Scientist: This site mixes acidic side chains, which are costly to take out of water, with exposed leucines and valines. How does an antibody Fv cope with both? The target is an acyl carrier protein from Bacteroidota.

Target sequence: MKNQEIIEKINGFLVEEFEVDADKITPEANLKETLGLDSLDYVDLVVVIESNFGFKVKGEDFVGIVNFQDFYNYILSKVGEKQEVK

Starting Fv: VH: EVQLVQSGAEVKKPGESLKISCKGSGYGIAAHPMGWVRQMPGKGLEWMGDINPDNSETTYSEKFKVQVTISADKSISTAYLQWSSLKASDTAMYYCARVNKVGPERKGAYFGYWGQGTLVTVSS VL: DIVMTQTPLSLSVTPGQPASISCRSSQSLLDSDGINSLHWYLQKPGQSPQLLIYKASNRASGVPDRFSGSGSGTDFTLKISRVEAEDVGVYYCSQYGGGTHTFGQGTKVEIK

Backbone model:
Amino acid sequence: MKNQEIIEKINGFLVEEFEVDADKITPEANLKETLGLDSLDYVDLVVVIESNFGFKVKGEDFVGIVNFQDFYNYILSKVGEKQEVK
Amino acid sequence: EVQLVQSGAEVKKPGESLKISCKGSGYGIAAHPMGWVRQMPGKGLEWMGDINPDNSETTYSEKFKVQVTISADKSISTAYLQWSSLKASDTAMYYCARVNKVGPERKGAYFGYWGQGTLVTVSS
Amino acid sequence: DIVMTQTPLSLSVTPGQPASISCRSSQSLLDSDGINSLHWYLQKPGQSPQLLIYKASNRASGVPDRFSGSGSGTDFTLKISRVEAEDVGVYYCSQYGGGTHTFGQGTKVEIK
Repeated sequence: MKNQEIIEKINGFLVEEFEVDADKITPEANLKETLGLDSLDYVDLVVVIESNFGFKVKGEDFVGIVNFQDFYNYILSKVGEKQEVK
Repeated sequence: EVQLVQSGAEVKKPGESLKISCKGSGYGIAAHPMGWVRQMPGKGLEWMGDINPDNSETTYSEKFKVQVTISADKSISTAYLQWSSLKASDTAMYYCARVNKVGPERKGAYFGYWGQGTLVTVSS
Repeated sequence: DIVMTQTPLSLSVTPGQPASISCRSSQSLLDSDGINSLHWYLQKPGQSPQLLIYKASNRASGVPDRFSGSGSGTDFTLKISRVEAEDVGVYYCSQYGGGTHTFGQGTKVEIK
């Protein structure tokens, strides 16, 4: 799966799950503020990520995820690790 | 991929109890209320009630609040609809449906995802 | 409670032609934030209901762009620009207010 396809998949489920306007999802926008996340939403987001990509998400993985680009990089890294496993 | 999977069809007699279930997957169940909707044979949709699985807070339709109990167990991502004494008039299809996340004022709630339905038949 | 009235209750459409369904509420569904708590669902024969339009005009994921919603306050419309065979079923509007949901009585759409 190409990186752009992964990013489109991420934006798709973010729009659907959090009712955010797609045009507000930009690489530099703040993730928490744009999506309006509270503590329950982070639990929700973890399950949504695991359901869509099949890798386990750890709470500590969100350290340093501030904007959407950070979030994309995290997902792309995790998907890349999974794809390289023989 | 959000899925709501309901328990199987039931054939019961009047006066019997029943508890049907709806298991959510692909999302964090505590983040979204779960609703129950009745559809009598050949009829339209009727909202029965919602539950917030995080704290078990429920809101019932006036029509149904003394007829059914709605509950949830967030540890297994499951909501329930329960009758203590079924009537023949309870024969219907019952859907669970996930309510979108709403703000503190609970504005704009809608059912984005629906279970497959549980047919309950009550006959003597 | 808020009463939701759909018109027409039944609609027979030639394939490829437009269709329009009206939903009227007994009270305004527009809140102070400018959000109309009016939603549209389709129940195809033998299937569960599915969301088409939420908050009056927002198309749900996977819903074709031939479906559109409009209106505000008490008067709302669902339009199908070109009806296809797969669009057959019963269309429901719904509202949310005061912690409760209310469905319209449904509009059955058939292909003639």

Colleague: We can compare a ranked series of variants, each built on the best design so far. All structures and outcomes here are computed predictions about the interface, not measurements. HC and LC mark the binder's heavy and light chains, unprefixed residues are the target's, and numbering is sequential along each chain.

Scientist: HC G28 hydrogen-bonds to D44 through its backbone. What does HC G28Y do?

Colleague: Computed binding goes up, and this becomes the best design so far. The tyrosine, in CDR-H1, keeps the backbone bond and rests against V43 and D44, while LC S61 gains a hydrogen bond to E16. The ring probably covers helix surface that glycine leaves bare.

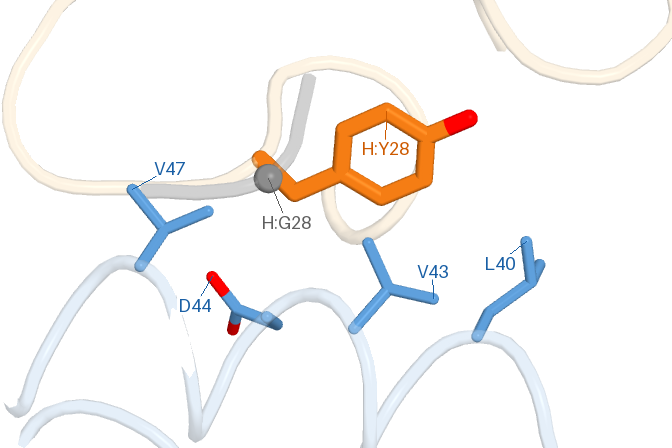
HC G28Y beside L40, V43, D44 and V47, with the old side chain gray, the new one orange and target residues blue. The close-ups each come from a single predicted structure, whose polar contacts are dashed; a bond that most other predictions lack is treated as absent in the text.

Scientist: Its neighbor HC Y27 only grazes E17, D44, V47 and V48. What about HC Y27H?

Colleague: That variant is expected to be a much weaker binder, and it cannot be placed reliably on the target. Such light contacts don't explain the loss; perhaps the tyrosine supports the loop's shape.

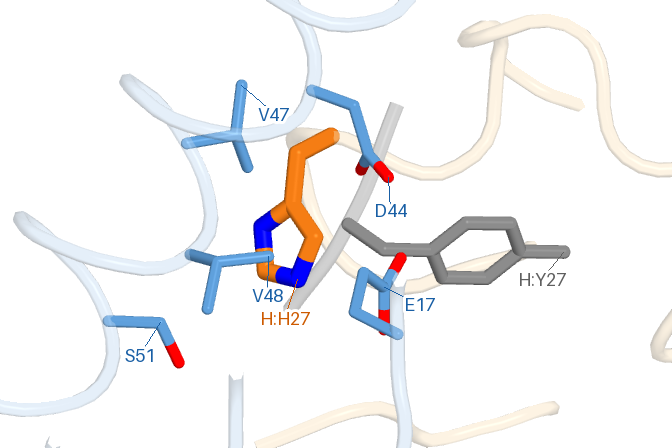
HC Y27H laid onto the earlier design's pose, near E17, D44, V47 and V48.

Scientist: In CDR-H3, HC R98 forms a salt bridge with E17. How does HC R98Y fare?

Colleague: It underperforms badly in silico, with no dependable binding geometry. A neutral ring presumably cannot replace arginine's charge beside the glutamate.

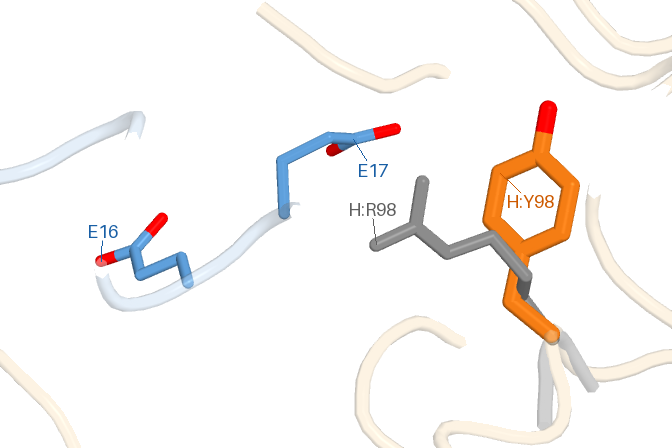
HC R98Y overlaid on the earlier pose, with E16 and E17.

Scientist: HC H32, in CDR-H1, lies against E17 and hydrogen-bonds to it. And HC H32F?

Colleague: The predicted effect is strongly negative, and the arrangement of the complex becomes uncertain. Phenylalanine has no side-chain hydrogen-bond donor, so it likely leaves the carboxylate short of a partner.

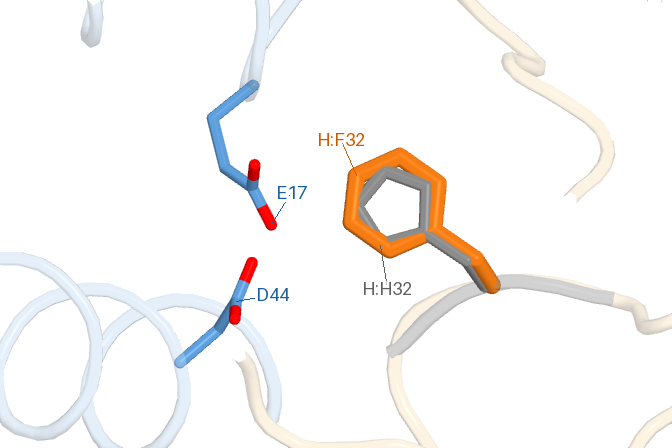
HC H32F overlaid on the earlier pose, with E17 and D44.

Scientist: HC Y28 has its ring on V43 and D44 and its backbone bonded to D44. What happens with HC Y28H?

Colleague: Computed binding goes down sharply, and no trustworthy pose emerges. Histidine is smaller and more polar, which may suit the nonpolar surface around V43 poorly.

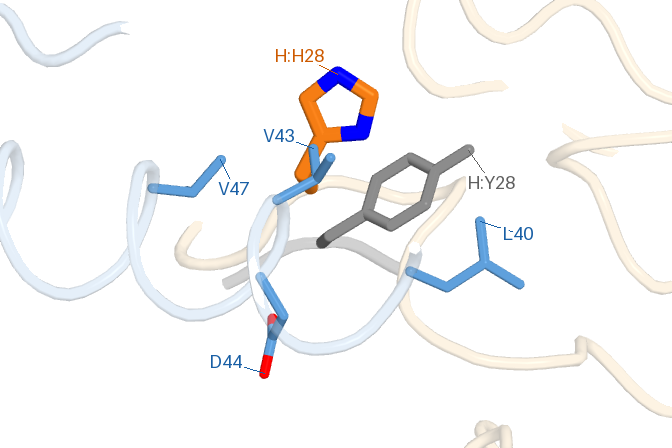
HC Y28H with L40, V43, D44 and V47.

Scientist: HC Y110, in CDR-H3, leans on E19 and hydrogen-bonds to it. What about HC Y110H?

Colleague: It is predicted to be harmless but about level, so tyrosine stays. Histidine makes the same kinds of contact with E19, which probably explains the tie. Elsewhere, HC A31 meets L40 and LC Y54 meets E19, while HC H32 stops packing against E17 and LC K55 loses its salt bridge to E19.

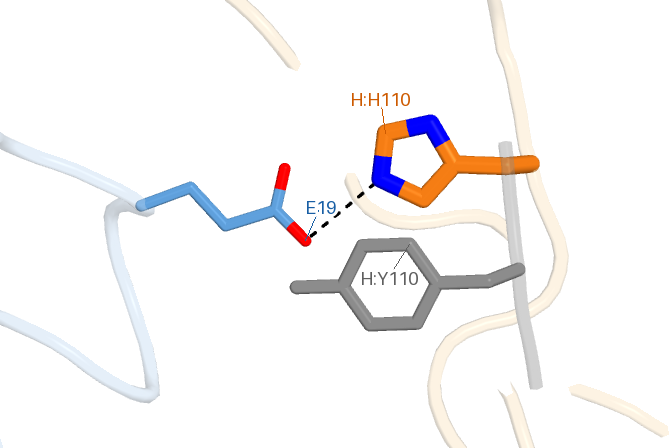
HC Y110H next to E19.

Scientist: Take HC Y113I with LC Y54D. The first tyrosine, in CDR-H3, hydrogen-bonds to E16; the second, in the framework, just brushes E19.

Colleague: Together they are predicted to be very harmful, leaving the docking unresolved. Isoleucine cannot make the bond to E16, and aspartate may repel E19, but the pair doesn't show which matters more.

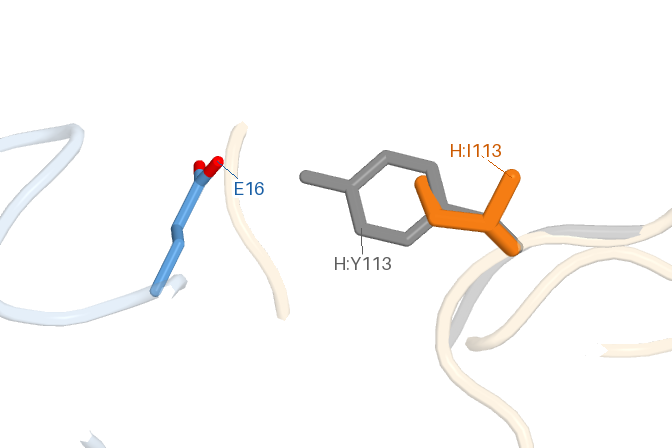
HC Y113I overlaid on the earlier pose, with E16.

Scientist: What about HC Y28L with HC Y110R? That replaces the ring on V43 and D44 and the ring bonded to E19.

Colleague: This variant outperforms the best design so far in silico, and both mutations carry forward. Leucine contacts L40, V43 and D44 and keeps the backbone bond, while arginine forms a salt bridge with E19. HC D54 loses contact with L40, and HC K101 its bridge to D38. Nonpolar packing and charge pairing are both plausible contributors, though neither mutation can take the credit alone.

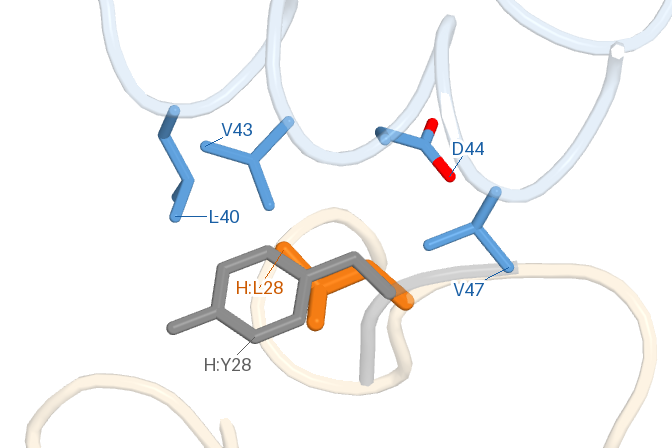
HC Y28L with L40, V43, D44 and V47.

Scientist: HC G26, in CDR-H1, has only glancing contact with V47, V48 and S51. What does HC G26P give?

Colleague: A far weaker binder is expected, with no settled orientation. Glycine allows backbone angles that proline forbids, so the loop may be distorted.

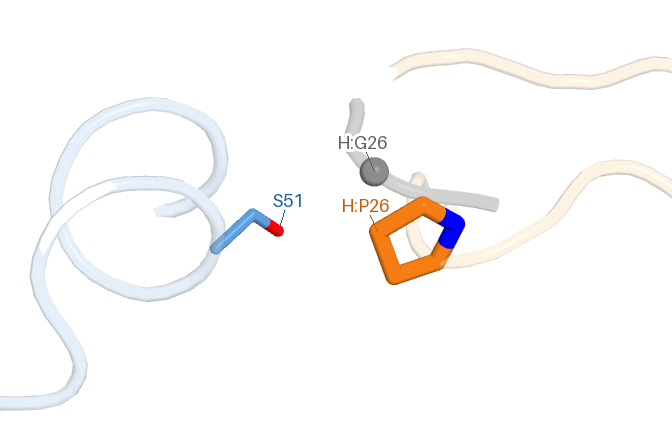
HC G26P near S51.

Scientist: HC H32 now rests on E17 and hydrogen-bonds to its backbone, its side chain and D44. How about HC H32K?

Colleague: The predicted effect is positive, making this the best design so far. Lysine keeps the packing and the bond to E17's backbone, and forms salt bridges with E17 and D44. HC D54 regains L40, and HC K101 picks up contact with F18 and a bond to L35's backbone. A flexible, charged donor probably suits these carboxylates better than mostly neutral histidine or nonpolar phenylalanine.

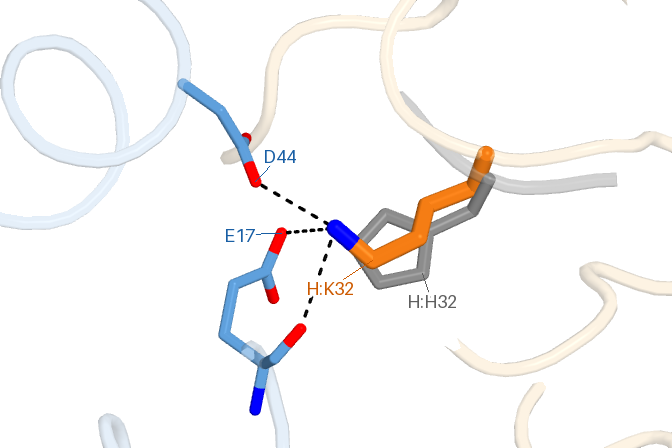
HC H32K with E17 and D44.

Scientist: Suppose HC Y27H comes with HC Y113S, changing the light contacts with E17, D44, V47 and V48 and the hydrogen bond to E16.

Colleague: Computed binding goes down steeply, and the complex is poorly defined. HC Y27H is already damaging alone in an earlier design, so the serine's share is unclear.

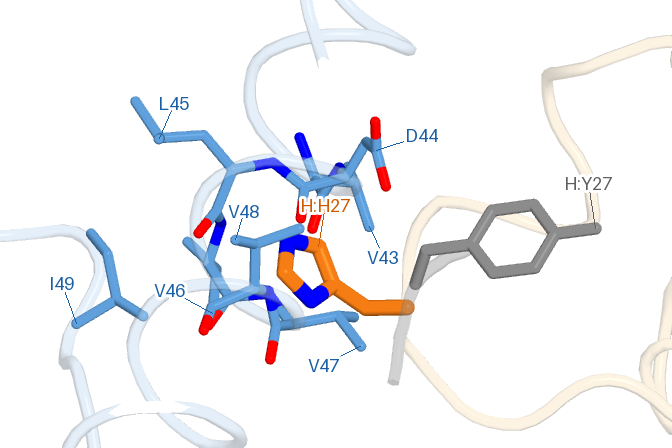
HC Y27H overlaid on the earlier pose, along the target stretch from V43 to I49.

Scientist: HC A30, in CDR-H1, scarcely reaches L40. What is the effect of HC A30S?

Colleague: It is predicted to be very harmful. Serine still only skims L40, but HC K101 trades F18 and the backbones of L35 and G36 for a salt bridge with D38 and packing against D41. That shift may be the cost, although the local contacts don't explain why a hydroxyl would cause it.

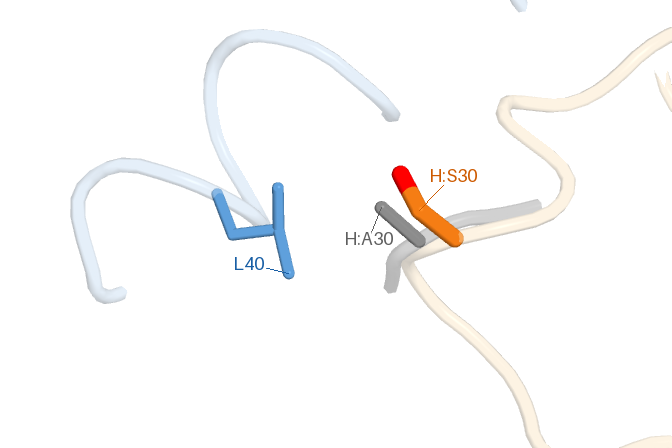
HC A30S near L40.

Scientist: HC D54, in CDR-H2, sits against L40. HC K101, in CDR-H3, touches F18, bonds to the L35 and G36 backbones and pairs with D41. What about HC D54I plus HC K101V?

Colleague: The pair underperforms by a wide margin in silico and yields no reliable placement. Valine lacks lysine's reach and charge, a likely cause, but the isoleucine may contribute too.

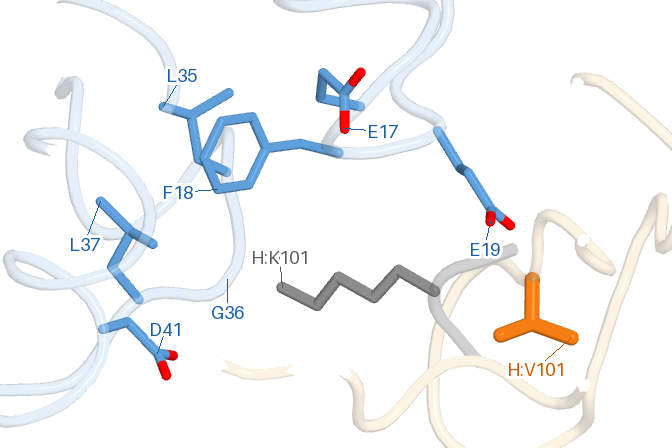
HC K101V with F18, L35, G36, D41 and nearby target residues.

Scientist: HC L28 covers V43 and D44, with its backbone bonded to D44. How does HC L28K compare?

Colleague: It is expected to be a much weaker binder, and its pose is doubtful. Although D44 is close, this side chain seems to serve mainly as nonpolar cover. That would fit tyrosine and leucine faring well here and histidine and lysine poorly.

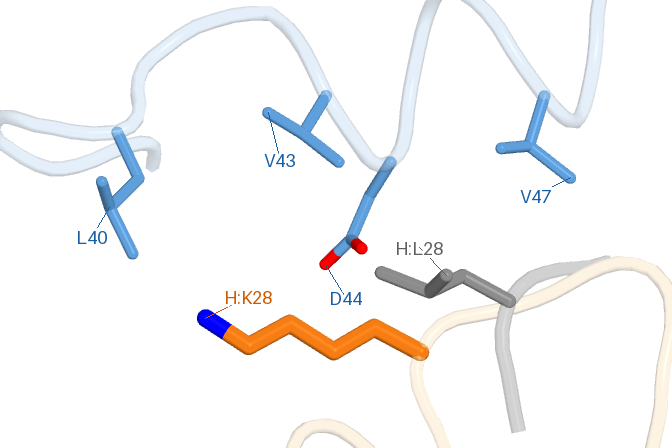
HC L28K with L40, V43, D44 and V47.

Scientist: Back to HC Y27, at the fringe of E17, D44, V47 and V48. What does HC Y27F do?

Colleague: The predicted effect is large and negative, with no convincing fit to the target. Histidine and phenylalanine both lack tyrosine's hydroxyl, so that group may matter, though the contacts don't reveal how.

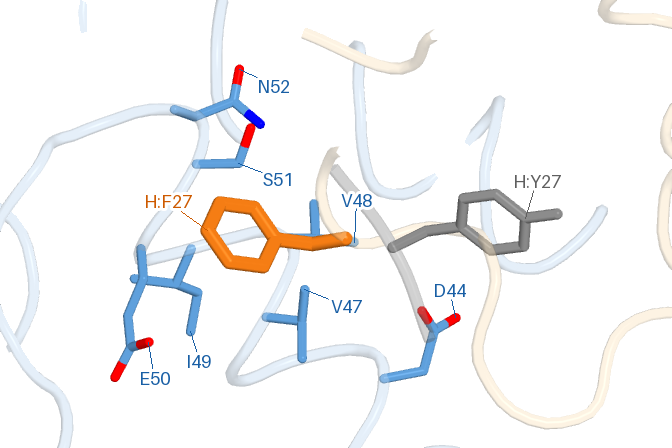
HC Y27F overlaid on the earlier pose, near D44, V47, V48 and S51.

Scientist: HC R110 has a salt bridge to E19. And HC R110S?

Colleague: Computed binding goes down a long way. Serine hydrogen-bonds to E19 through its backbone and side chain, HC N100 and LC Y54 settle against E19, and HC N100 bonds to E16's backbone. However, the arginine's bridge disappears, as do those from LC K55 to E19 and HC K32 to E17, and HC K101's bond to G36. Neutral contacts apparently cannot make up for the lost charge pairs.

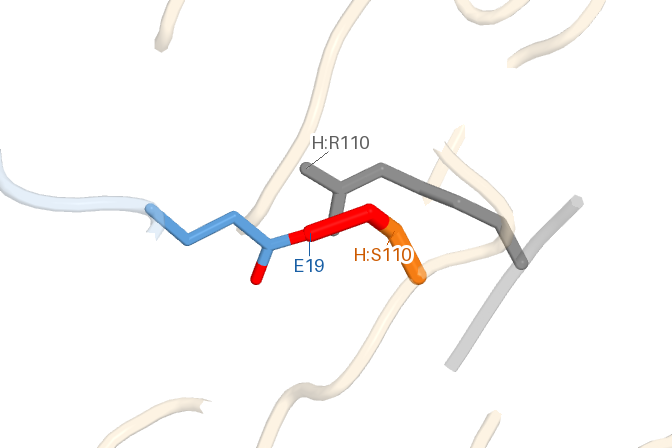
HC R110S next to E19.

Scientist: What about HC Y113G alone, at the tyrosine that hydrogen-bonds to E16?

Colleague: That mutation is predicted to be highly harmful, and the binding mode becomes unclear. Glycine removes the bonding side chain and may loosen the base of CDR-H3. This fits the poor showing of the paired variants with isoleucine or serine there.

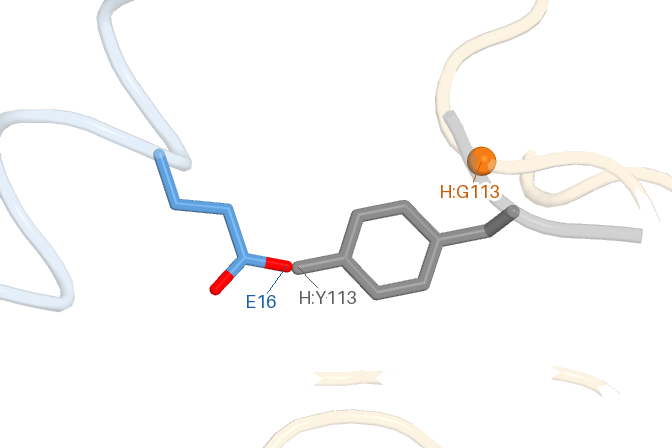
HC Y113G near E16.

Scientist: HC R98 forms a salt bridge with E17, and LC K55, in CDR-L2, with E19. What comes of HC R98S with LC K55Q?

Colleague: The variant underperforms severely in silico, without a credible docked structure. Removing positive charge beside these glutamates is the likely reason. HC R98Y points the same way, but LC K55's own contribution isn't isolated.

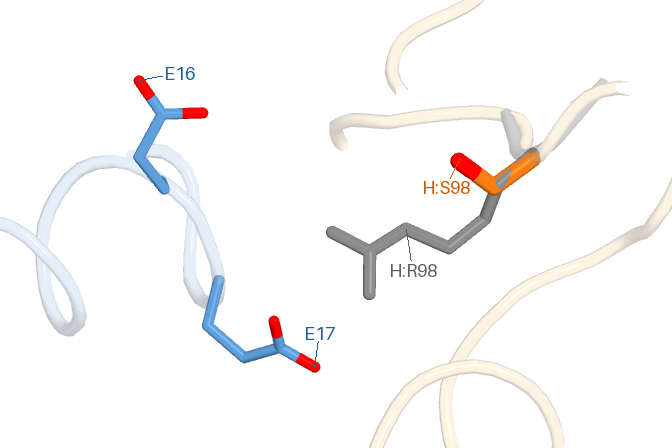
HC R98S overlaid on the earlier pose, with E16 and E17.

Scientist: Which design ranks highest overall?

Colleague: The one carrying HC G28L, HC H32K and HC Y110R relative to the start. It is expected to be a far stronger binder than the starting Fv, and its interface is predicted with confidence.

Final Fv: VH: EVQLVQSGAEVKKPGESLKISCKGSGYLIAAKPMGWVRQMPGKGLEWMGDINPDNSETTYSEKFKVQVTISADKSISTAYLQWSSLKASDTAMYYCARVNKVGPERKGARFGYWGQGTLVTVSS VL: DIVMTQTPLSLSVTPGQPASISCRSSQSLLDSDGINSLHWYLQKPGQSPQLLIYKASNRASGVPDRFSGSGSGTDFTLKISRVEAEDVGVYYCSQYGGGTHTFGQGTKVEIK

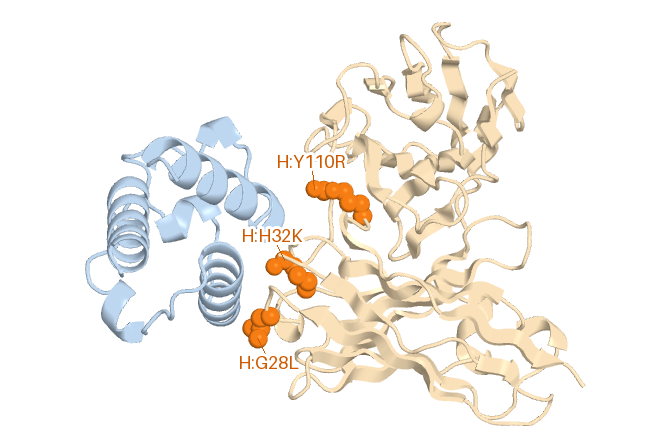
The whole final complex, with the target pale blue, the binder pale orange and side chains that differ from the start as orange spheres.

Scientist: So what does this target want from a binder?

Colleague: The predictions favor long, positive side chains placed at particular carboxylates: HC K32 between E17 and D44, HC R98 at E17, HC K101 at D41, and HC R110 with LC K55 at E19. Over V43 they favor a hydrophobic side chain at HC position 28, leucine or tyrosine, with the backbone bonded to D44. They also favor keeping HC Y113 as the hydrogen-bond partner of E16.

They argue against stripping those charges, putting phenylalanine at HC position 32, or putting histidine or lysine at HC position 28, however acidic the surroundings. They also favor leaving HC G26, HC Y27 and HC A30 alone: these hardly contact the target, yet even small changes there carry a large predicted cost.